Student: What is the target, and where does the binder sit on it?

Tutor: It is an acylphosphatase from Rosistilla, possibly just one domain of the protein. The binder, a nanobody, starts out against two neighbouring loops on its surface.

Student: Here are the sequences, each numbered sequentially, with no antibody numbering scheme.

Target: MERIEVFYRGHVQGVGFRYNACEQADGLVVTGWVQNLPDRRVQMVAEGSVGDLKELLRRIDFSMSGNIRDKSVAWQAATGQLAPFQIKH

Starting nanobody: QVQLQESGGGLVQAGGSLRLSCAASGIIFSRAWLAWYRQTPGKQRERIAIISPNGRSLYVDSVKGRFTISRDDAKNTMYLQMNSLIPEDTAVYYCNLWENRPGSSEEFWGRGTQVTVSS

Here is the predicted structure of the unmutated complex.
């Protein structure tokens, strides 16, 4: 079980990004959240298997390709304690 | 009102096995995420296993290969099969349920059941 912290930049707020991320997590065993930040970025924190985390990243990259200018991905040790994947407000 | 009730706890010698059950009422079980937590005195409650609505599961390393989480949605019941028990597994075990909805999620807890593993 691994953890990722992702920061998305671009036209990513006010466009249904967080809702799309939750839809893309459907069928994956992923915990964590996606959240708008005050500096106009979107933060995603997710824990799961490496395979599910890579698939989540791939799905979001594809579905939001026109909106994402840039992203940063950090792989971290999982806590195993995050709630099922959801929007954090 | 959602109710979660654990059973199957007790005293067991090291190397032994136990099966915990969690019966749920007041909720549609088949769409919920289910988990087992445990807590020793003075420590934070730790999730040790989680199972998704589609039946896929994740474990923390300390129990992987020894414990198996499962669900029986027809009976609104979740299980934890605990094999090869060691004294470090001694804790209160809690059933946990997440009802995950768009824009909202709701968490429910059982009362806990004591598991004691003697050497």
């Amino acid at each position: 079980m691994e953890r990722i912290e992702v920061f998305y930049r671009g036209h990513v707020q006010g466009v249904g990004f967080r809702y799309n991320a939750c839809e893309q997590a459907d069928g994956l065993v992923v915990t964590g959240w996606v959240q708008n930040l005050p500096d106009r970025r979107v933060q995603m924190v997710a824990e799961g298997s490496v395979g599910d985390l890579k698939e989540l990243l791939r799905r979001i990259d594809f579905s939001m390709s026109g909106n994402i200018r840039d992203k940063s991905v950090a792989w971290q040790a999982a806590t195993g304690q995050l709630a099922p994947f959801q929007i954090k407000h | 009102q959602v109710q979660l009730q654990e059973s199957g706890g007790g005293l067991v010698q090291a190397g032994g096995s136990l099966r915990l059950s969690c019966a749920a009422s007041g909720i549609i079980f088949s769409r919920a995420w289910l988990a087992w937590y445990r807590q020793t005195p003075g420590k934070q409650r730790e999730r040790i296993a989680i199972i998704s609505p589609n039946g896929r599961s994740l474990y923390v390393d300390s129990v992987k290969g020894r414990f198996t989480i499962s669900r029986d949605d027809a009976k609104n019941t979740m299980y934890l099969q605990m094999n090869s028990l060691i004294p470090e597994d001694t804790a209160v075990y809690y059933c946990n349920l997440w009802e995950n909805r768009p824009g909202s999620s709701e968490e429910f807890w059982g009362r806990g059941t004591q598991v004691t593993v003697s050497s």

What holds them together?

Tutor: All the structures and binding outcomes here are computed, not measured. The binder's Trp33 lies against target Val29 and Pro84. In CDR2, Leu58 and Arg56 also rest on Val29, Asn54 and Arg56 hydrogen-bond to the target's Gly27 backbone, and Arg56 forms a salt bridge with target Asp52. CDR3's Trp98 covers target Ala83 and Pro84, while framework Arg47 hydrogen-bonds along the target backbone from Gly80 to Leu82.

Student: Each step makes swaps in the nanobody and is compared with the best so far, the working design. What does P102Y do?

Tutor: It ranks about the same, so the working design stays. Pro102, in CDR3, has no lasting contact with the target, and tyrosine only grazes target Tyr19, apparently too lightly to matter.

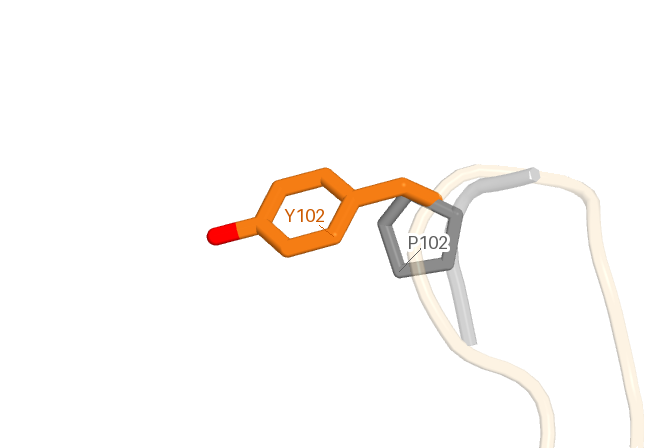
The P102Y swap, with the old side chain gray and the new one orange; target residues are blue in these close-ups, but none is near enough to draw here. Throughout, dashed lines are the polar contacts of just the one model drawn; a bond that most other predictions lack is treated as absent in the text.

Student: What about W98Y?

Tutor: That ranks higher and becomes the working design. Tyrosine still covers target Ala83 and Pro84, and adds a hydrogen bond to Gln86. Binder Leu58 also gains contact with target Gly48. Tyrosine plausibly suits this spot because it offers a ring to the nonpolar patch and a hydroxyl to the polar residue beside it.

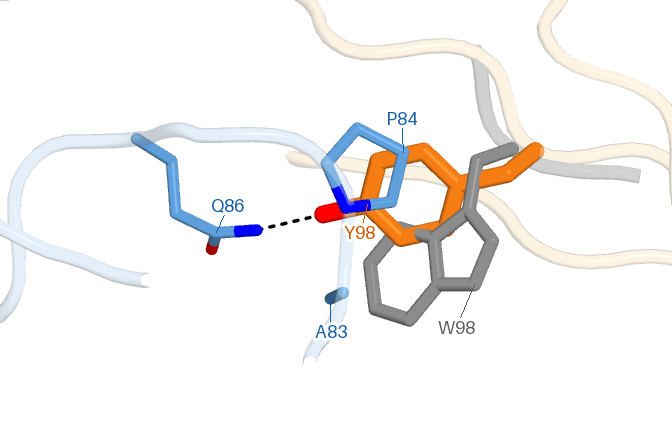
W98Y beside target Ala83, Pro84 and Gln86.

Student: And L58Q, in CDR2?

Tutor: The design ranks lower, and leucine stays. Leu58 nestles against target Val29 and Gly48. Glutamine keeps Val29 and even hydrogen-bonds to its backbone, but loses Gly48. The new bond probably does not repay the loss of a nonpolar fit.

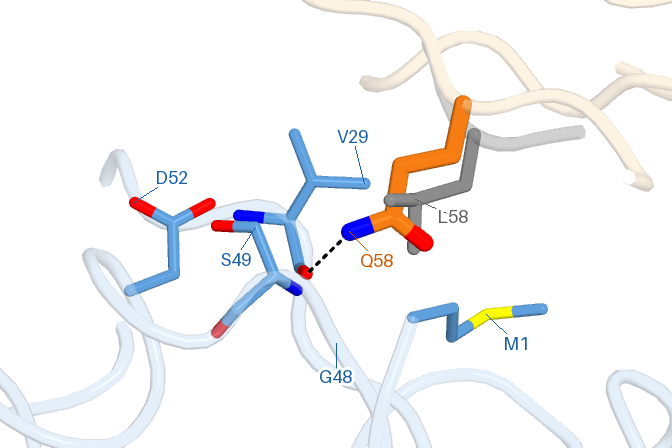
L58Q with target Met1, Val29, Gly48, Ser49 and Asp52.

Student: What happens to P102Y with Tyr98 in place?

Tutor: The ranking is essentially unchanged, and the swap is not kept. Tyr102 now rests properly against target Tyr19, where proline makes no steady contact, but that alone brings no predicted benefit.

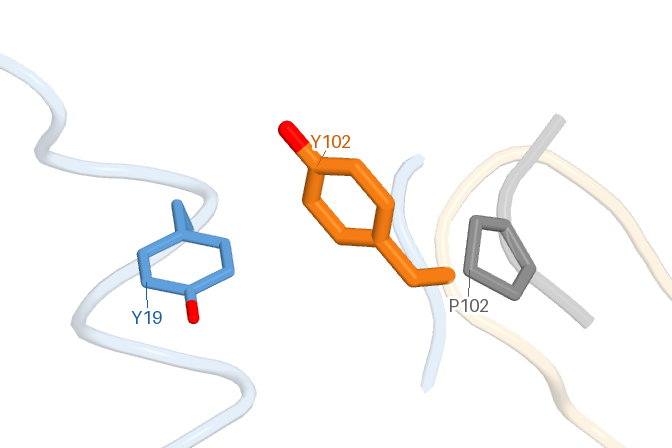
P102Y next to target Tyr19.

Student: How does S52D+S57K+Y59W fare?

Tutor: It ranks far lower and is dropped. All these swaps are in CDR2, where Ser52 brushes target Val29, Ser57 has no steady contact, and Tyr59 skims target Met1. The variant has no reliable predicted placement, so there are no new contacts to read. A charge beside nonpolar Val29 could be costly, but the swaps cannot be separated.

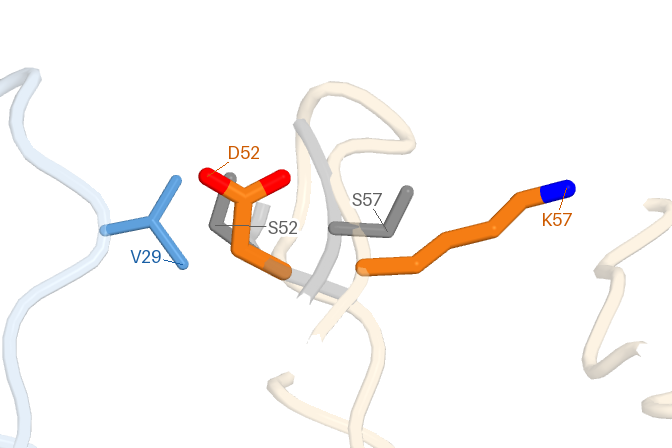
S52D and S57K, shown with target Val29.

Student: And R56K+Y98M+N100R?

Tutor: This also ranks far lower and is set aside. Lys56 still touches target Val29, but lacks arginine's salt bridge to Asp52 and its bond to the Gly27 backbone. Met98 covers Ala83 and Pro84 without bonding to Gln86. Arg100 gains a hydrogen bond to the target's Phe85 backbone, which asparagine only approaches. The losses seem to outweigh that gain, though no single swap can be blamed. Notice that keeping a positive charge does not guarantee keeping a salt bridge.

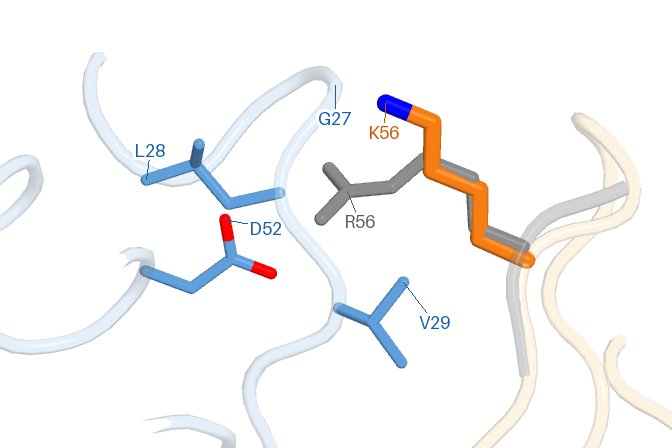
R56K with target Gly27, Leu28, Val29 and Asp52.

Student: What about S52A+P102Y+G103D?

Tutor: Together they rank higher, and all three enter the working design. Ala52 settles against target Val29, which serine only brushes. Positions 102 and 103, previously without steady contacts, now engage the target. Tyr102 lies along the helix at Tyr19, Cys22 and Glu23, hydrogen-bonds to Asp26, and pairs backbone to backbone with Ile87. Asp103 touches target Tyr19 and Ile87 and hydrogen-bonds to Tyr19.

P102Y alone makes no difference, so the gain needs at least one of its companions. Replacing flexible glycine may help position the loop, but the methyl group of Ala52 could contribute too.

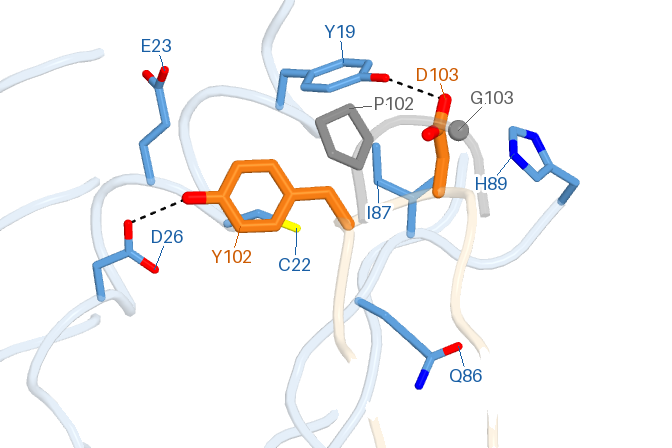
P102Y and G103D, with the old binder laid onto the new pose, among target Tyr19, Cys22, Glu23, Asp26, Gln86, Ile87 and His89.

Student: What comes of A32L, in CDR1?

Tutor: It ranks higher, and Leu32 is carried forward. Neither alanine nor leucine has a steady contact with the target, so the contacts do not explain this. An effect on the loop's own shape is only a guess.

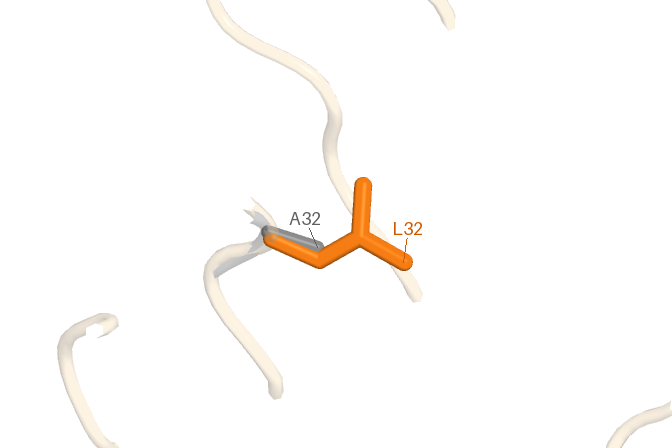
A32L, with no target residue near enough to draw.

Student: And W33F, next door?

Tutor: Phenylalanine ranks lower, so tryptophan remains. Trp33 spans target Val29 and Pro84, whereas Phe33 reaches only Pro84. The larger ring system seems necessary to bridge the two loops.

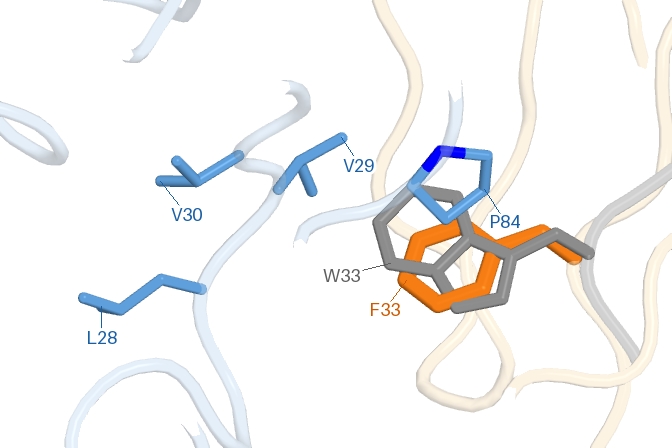
W33F with target Leu28, Val29, Val30 and Pro84.

Student: How about R56P+Y102N+S105I?

Tutor: That combination ranks far lower and is discarded. Pro56 keeps target Val29 but cannot form the salt bridge with Asp52. Asn102 holds none of tyrosine's contacts. Ile105 does lean on target Pro84 and Gln86, where serine only grazes Gln86. Elsewhere, binder Tyr98 loses its bond to Gln86, Asn100 leaves Pro84, and Asp103 leaves Ile87. This suggests a wider disturbance of CDR3, with the cause shared in unknown proportions.

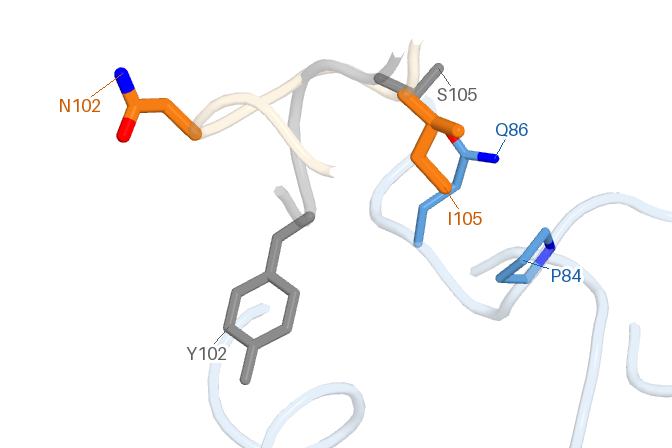
Y102N and S105I, with the old binder laid onto the new pose, near target Pro84 and Gln86.

Student: What does A52E do?

Tutor: It ranks far lower, and alanine stays. Ala52 sits against target Val29, while the glutamate variant cannot be placed with confidence. This swap stands alone, so it is responsible. The likely reason is that a long, charged side chain fits poorly in a snug, nonpolar space.

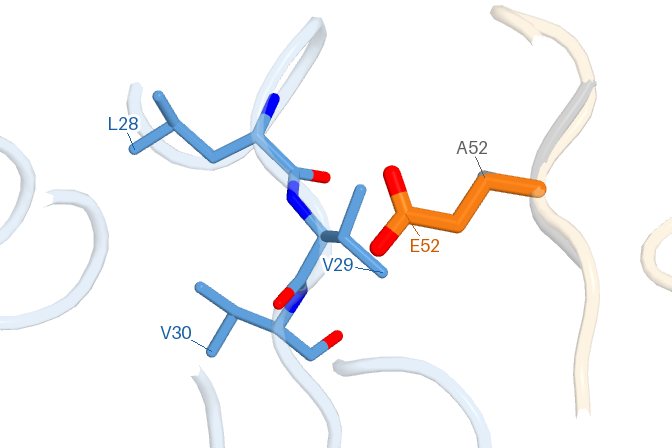
A52E, with the variant laid onto the earlier design's pose, beside target Leu28, Val29 and Val30.

Student: And A52Y+Y98F+Y102F?

Tutor: The result ranks far lower, leaving the working design as it is. No dependable pose emerges, so I can only reason from the old contacts. Tyr52 may crowd target Val29, and the phenylalanines lack the hydroxyls available for bonding to target Gln86 and Asp26. Any of these could matter.

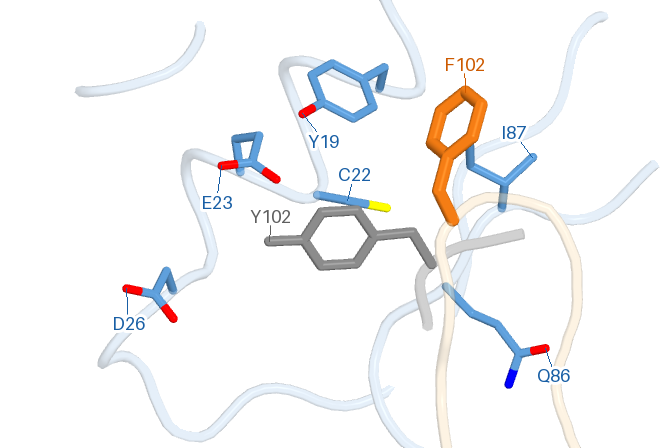
Y102F with target Tyr19, Cys22, Glu23, Asp26, Gln86 and Ile87.

Student: What about Y98W+Y102P+D103G, which restores the starting CDR3?

Tutor: It ranks lower and is not adopted. Trp98 keeps target Ala83 and Pro84 but loses the Gln86 bond, and Pro102 and Gly103 let go of the helix, Asp26 and Ile87. Since Leu32 and Ala52 are still present, the CDR3 swaps contribute as a group.

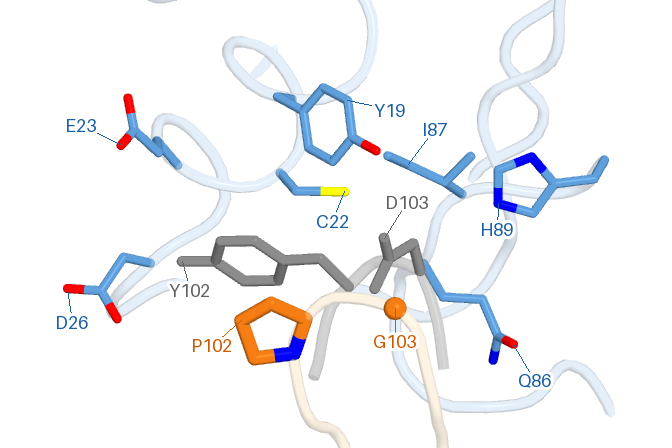
Y102P and D103G with target Tyr19, Cys22, Glu23, Asp26, Gln86, Ile87 and His89.

Student: How does I50A+L58V+Y98D turn out?

Tutor: It ranks far lower and is not kept. In the working design, Ile50 in CDR2 lightly touches target Thr31 and Pro84, Leu58 fits against Met1, Val29 and Gly48, and Tyr98 covers Ala83 and Pro84 while bonding to Gln86. The variant's placement is too uncertain to show contacts. Each swap shrinks a side chain, and Asp98 brings a charge to a nonpolar patch, so together they may strip away too much packing.

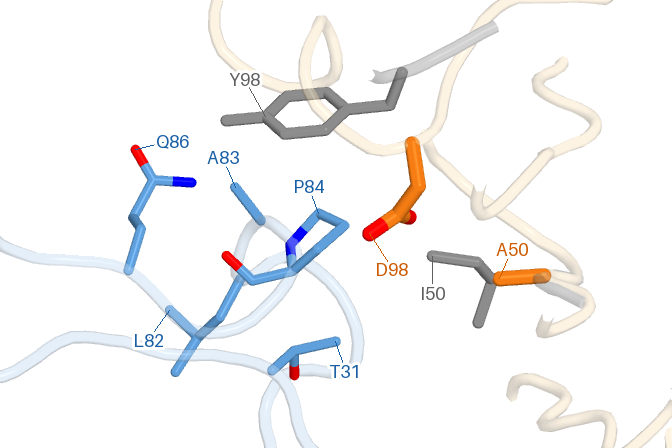
Y98D and I50A, with the variant laid onto the earlier design's pose, near target Thr31, Leu82, Ala83, Pro84 and Gln86.

Student: And L58F?

Tutor: Phenylalanine ranks far lower, so Leu58 stays. The ring retains target Met1 but loses Val29 and Gly48. Being nonpolar is evidently not enough. Taken with the glutamine result, this suggests that the position needs leucine's shape as well as its chemistry.

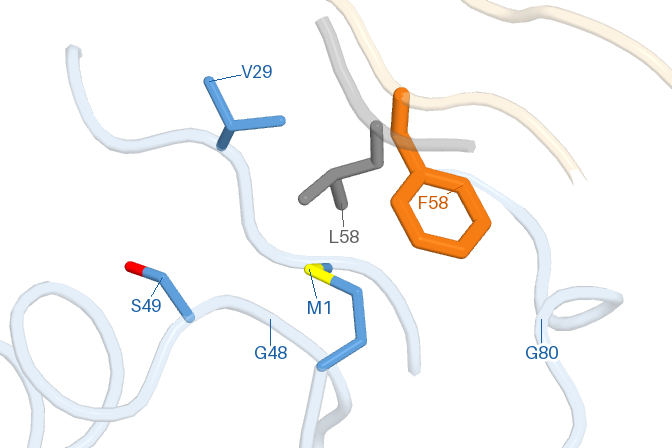
L58F with target Met1, Val29, Gly48, Ser49 and Gly80.

Student: What about S57T?

Tutor: That one ranks lower, and serine is retained. Neither residue makes steady contact with the target, so the interface offers no explanation, even though the swap adds just a methyl group.

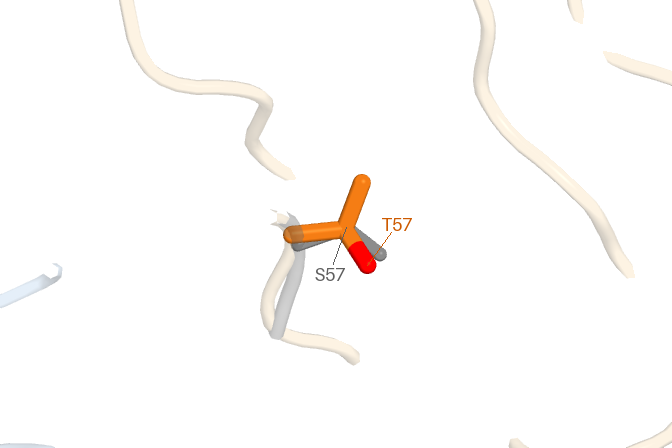
S57T, with no target residue near enough to draw.

Student: And Y98W+Y102P+D103S?

Tutor: It ranks lower, so the working design holds. Trp98 again covers target Ala83 and Pro84 without the Gln86 bond, though binder Asn100 now bonds to Gln86. Pro102 touches target Tyr19 and Cys22 and keeps the backbone pairing with Ile87, but loses Glu23 and Asp26. Ser103 rests on Tyr19 instead of Ile87. So the loop can reach the helix without tyrosine, perhaps helped by having no glycine at 103, yet reaching it does not match the working design.

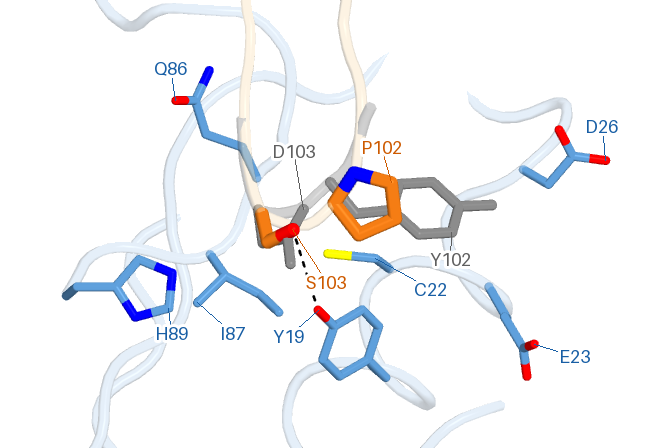
Y102P and D103S with target Tyr19, Cys22, Glu23, Asp26, Gln86, Ile87 and His89.

Student: Which design is best overall?

Tutor: The one carrying A32L+S52A+W98Y+P102Y+G103D. It ranks far higher than the start, and its interface is predicted with confidence.

Final nanobody: QVQLQESGGGLVQAGGSLRLSCAASGIIFSRLWLAWYRQTPGKQRERIAIIAPNGRSLYVDSVKGRFTISRDDAKNTMYLQMNSLIPEDTAVYYCNLYENRYDSSEEFWGRGTQVTVSS

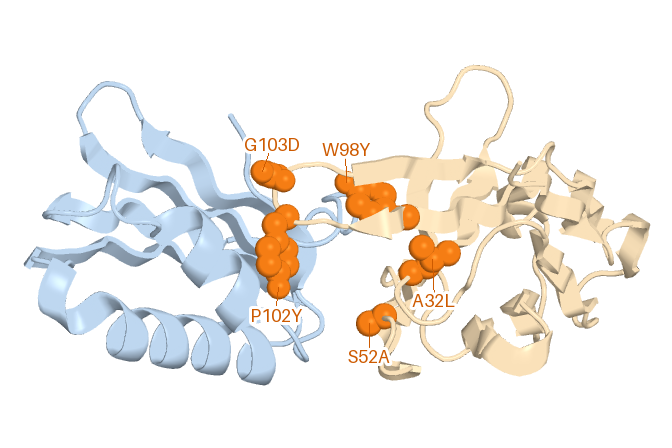
The whole final complex, with the target pale blue, the binder pale orange, and side chains that differ from the start as orange spheres.

Student: So what does this target want from a binder?

Tutor: The predictions favor well-fitted nonpolar cover on target Val29 and Pro84: a broad tryptophan at binder position 33 to span both, a small alanine at 52, and leucine at 58. Around that core they favor polar partners, with Tyr98 bonding to target Gln86 and Arg56 pairing with target Asp52, although Arg56 is never swapped alone. Binder Arg47 and Asn54 hold the target's backbone but go untested, and Asn100 bonds to the Phe85 backbone in the final model.

They also favor Tyr102 together with Asp103, extending CDR3 to the target's helix, Asp26 and Ile87, and they prefer Leu32 and Ser57 for reasons the contacts leave open. They disfavor a smaller ring at 33, a polar or aromatic replacement at 58, and a long, charged side chain at 52, where other large or acidic residues are suspect too. Nor do they reward a new hydrogen bond that comes at the cost of a good nonpolar fit.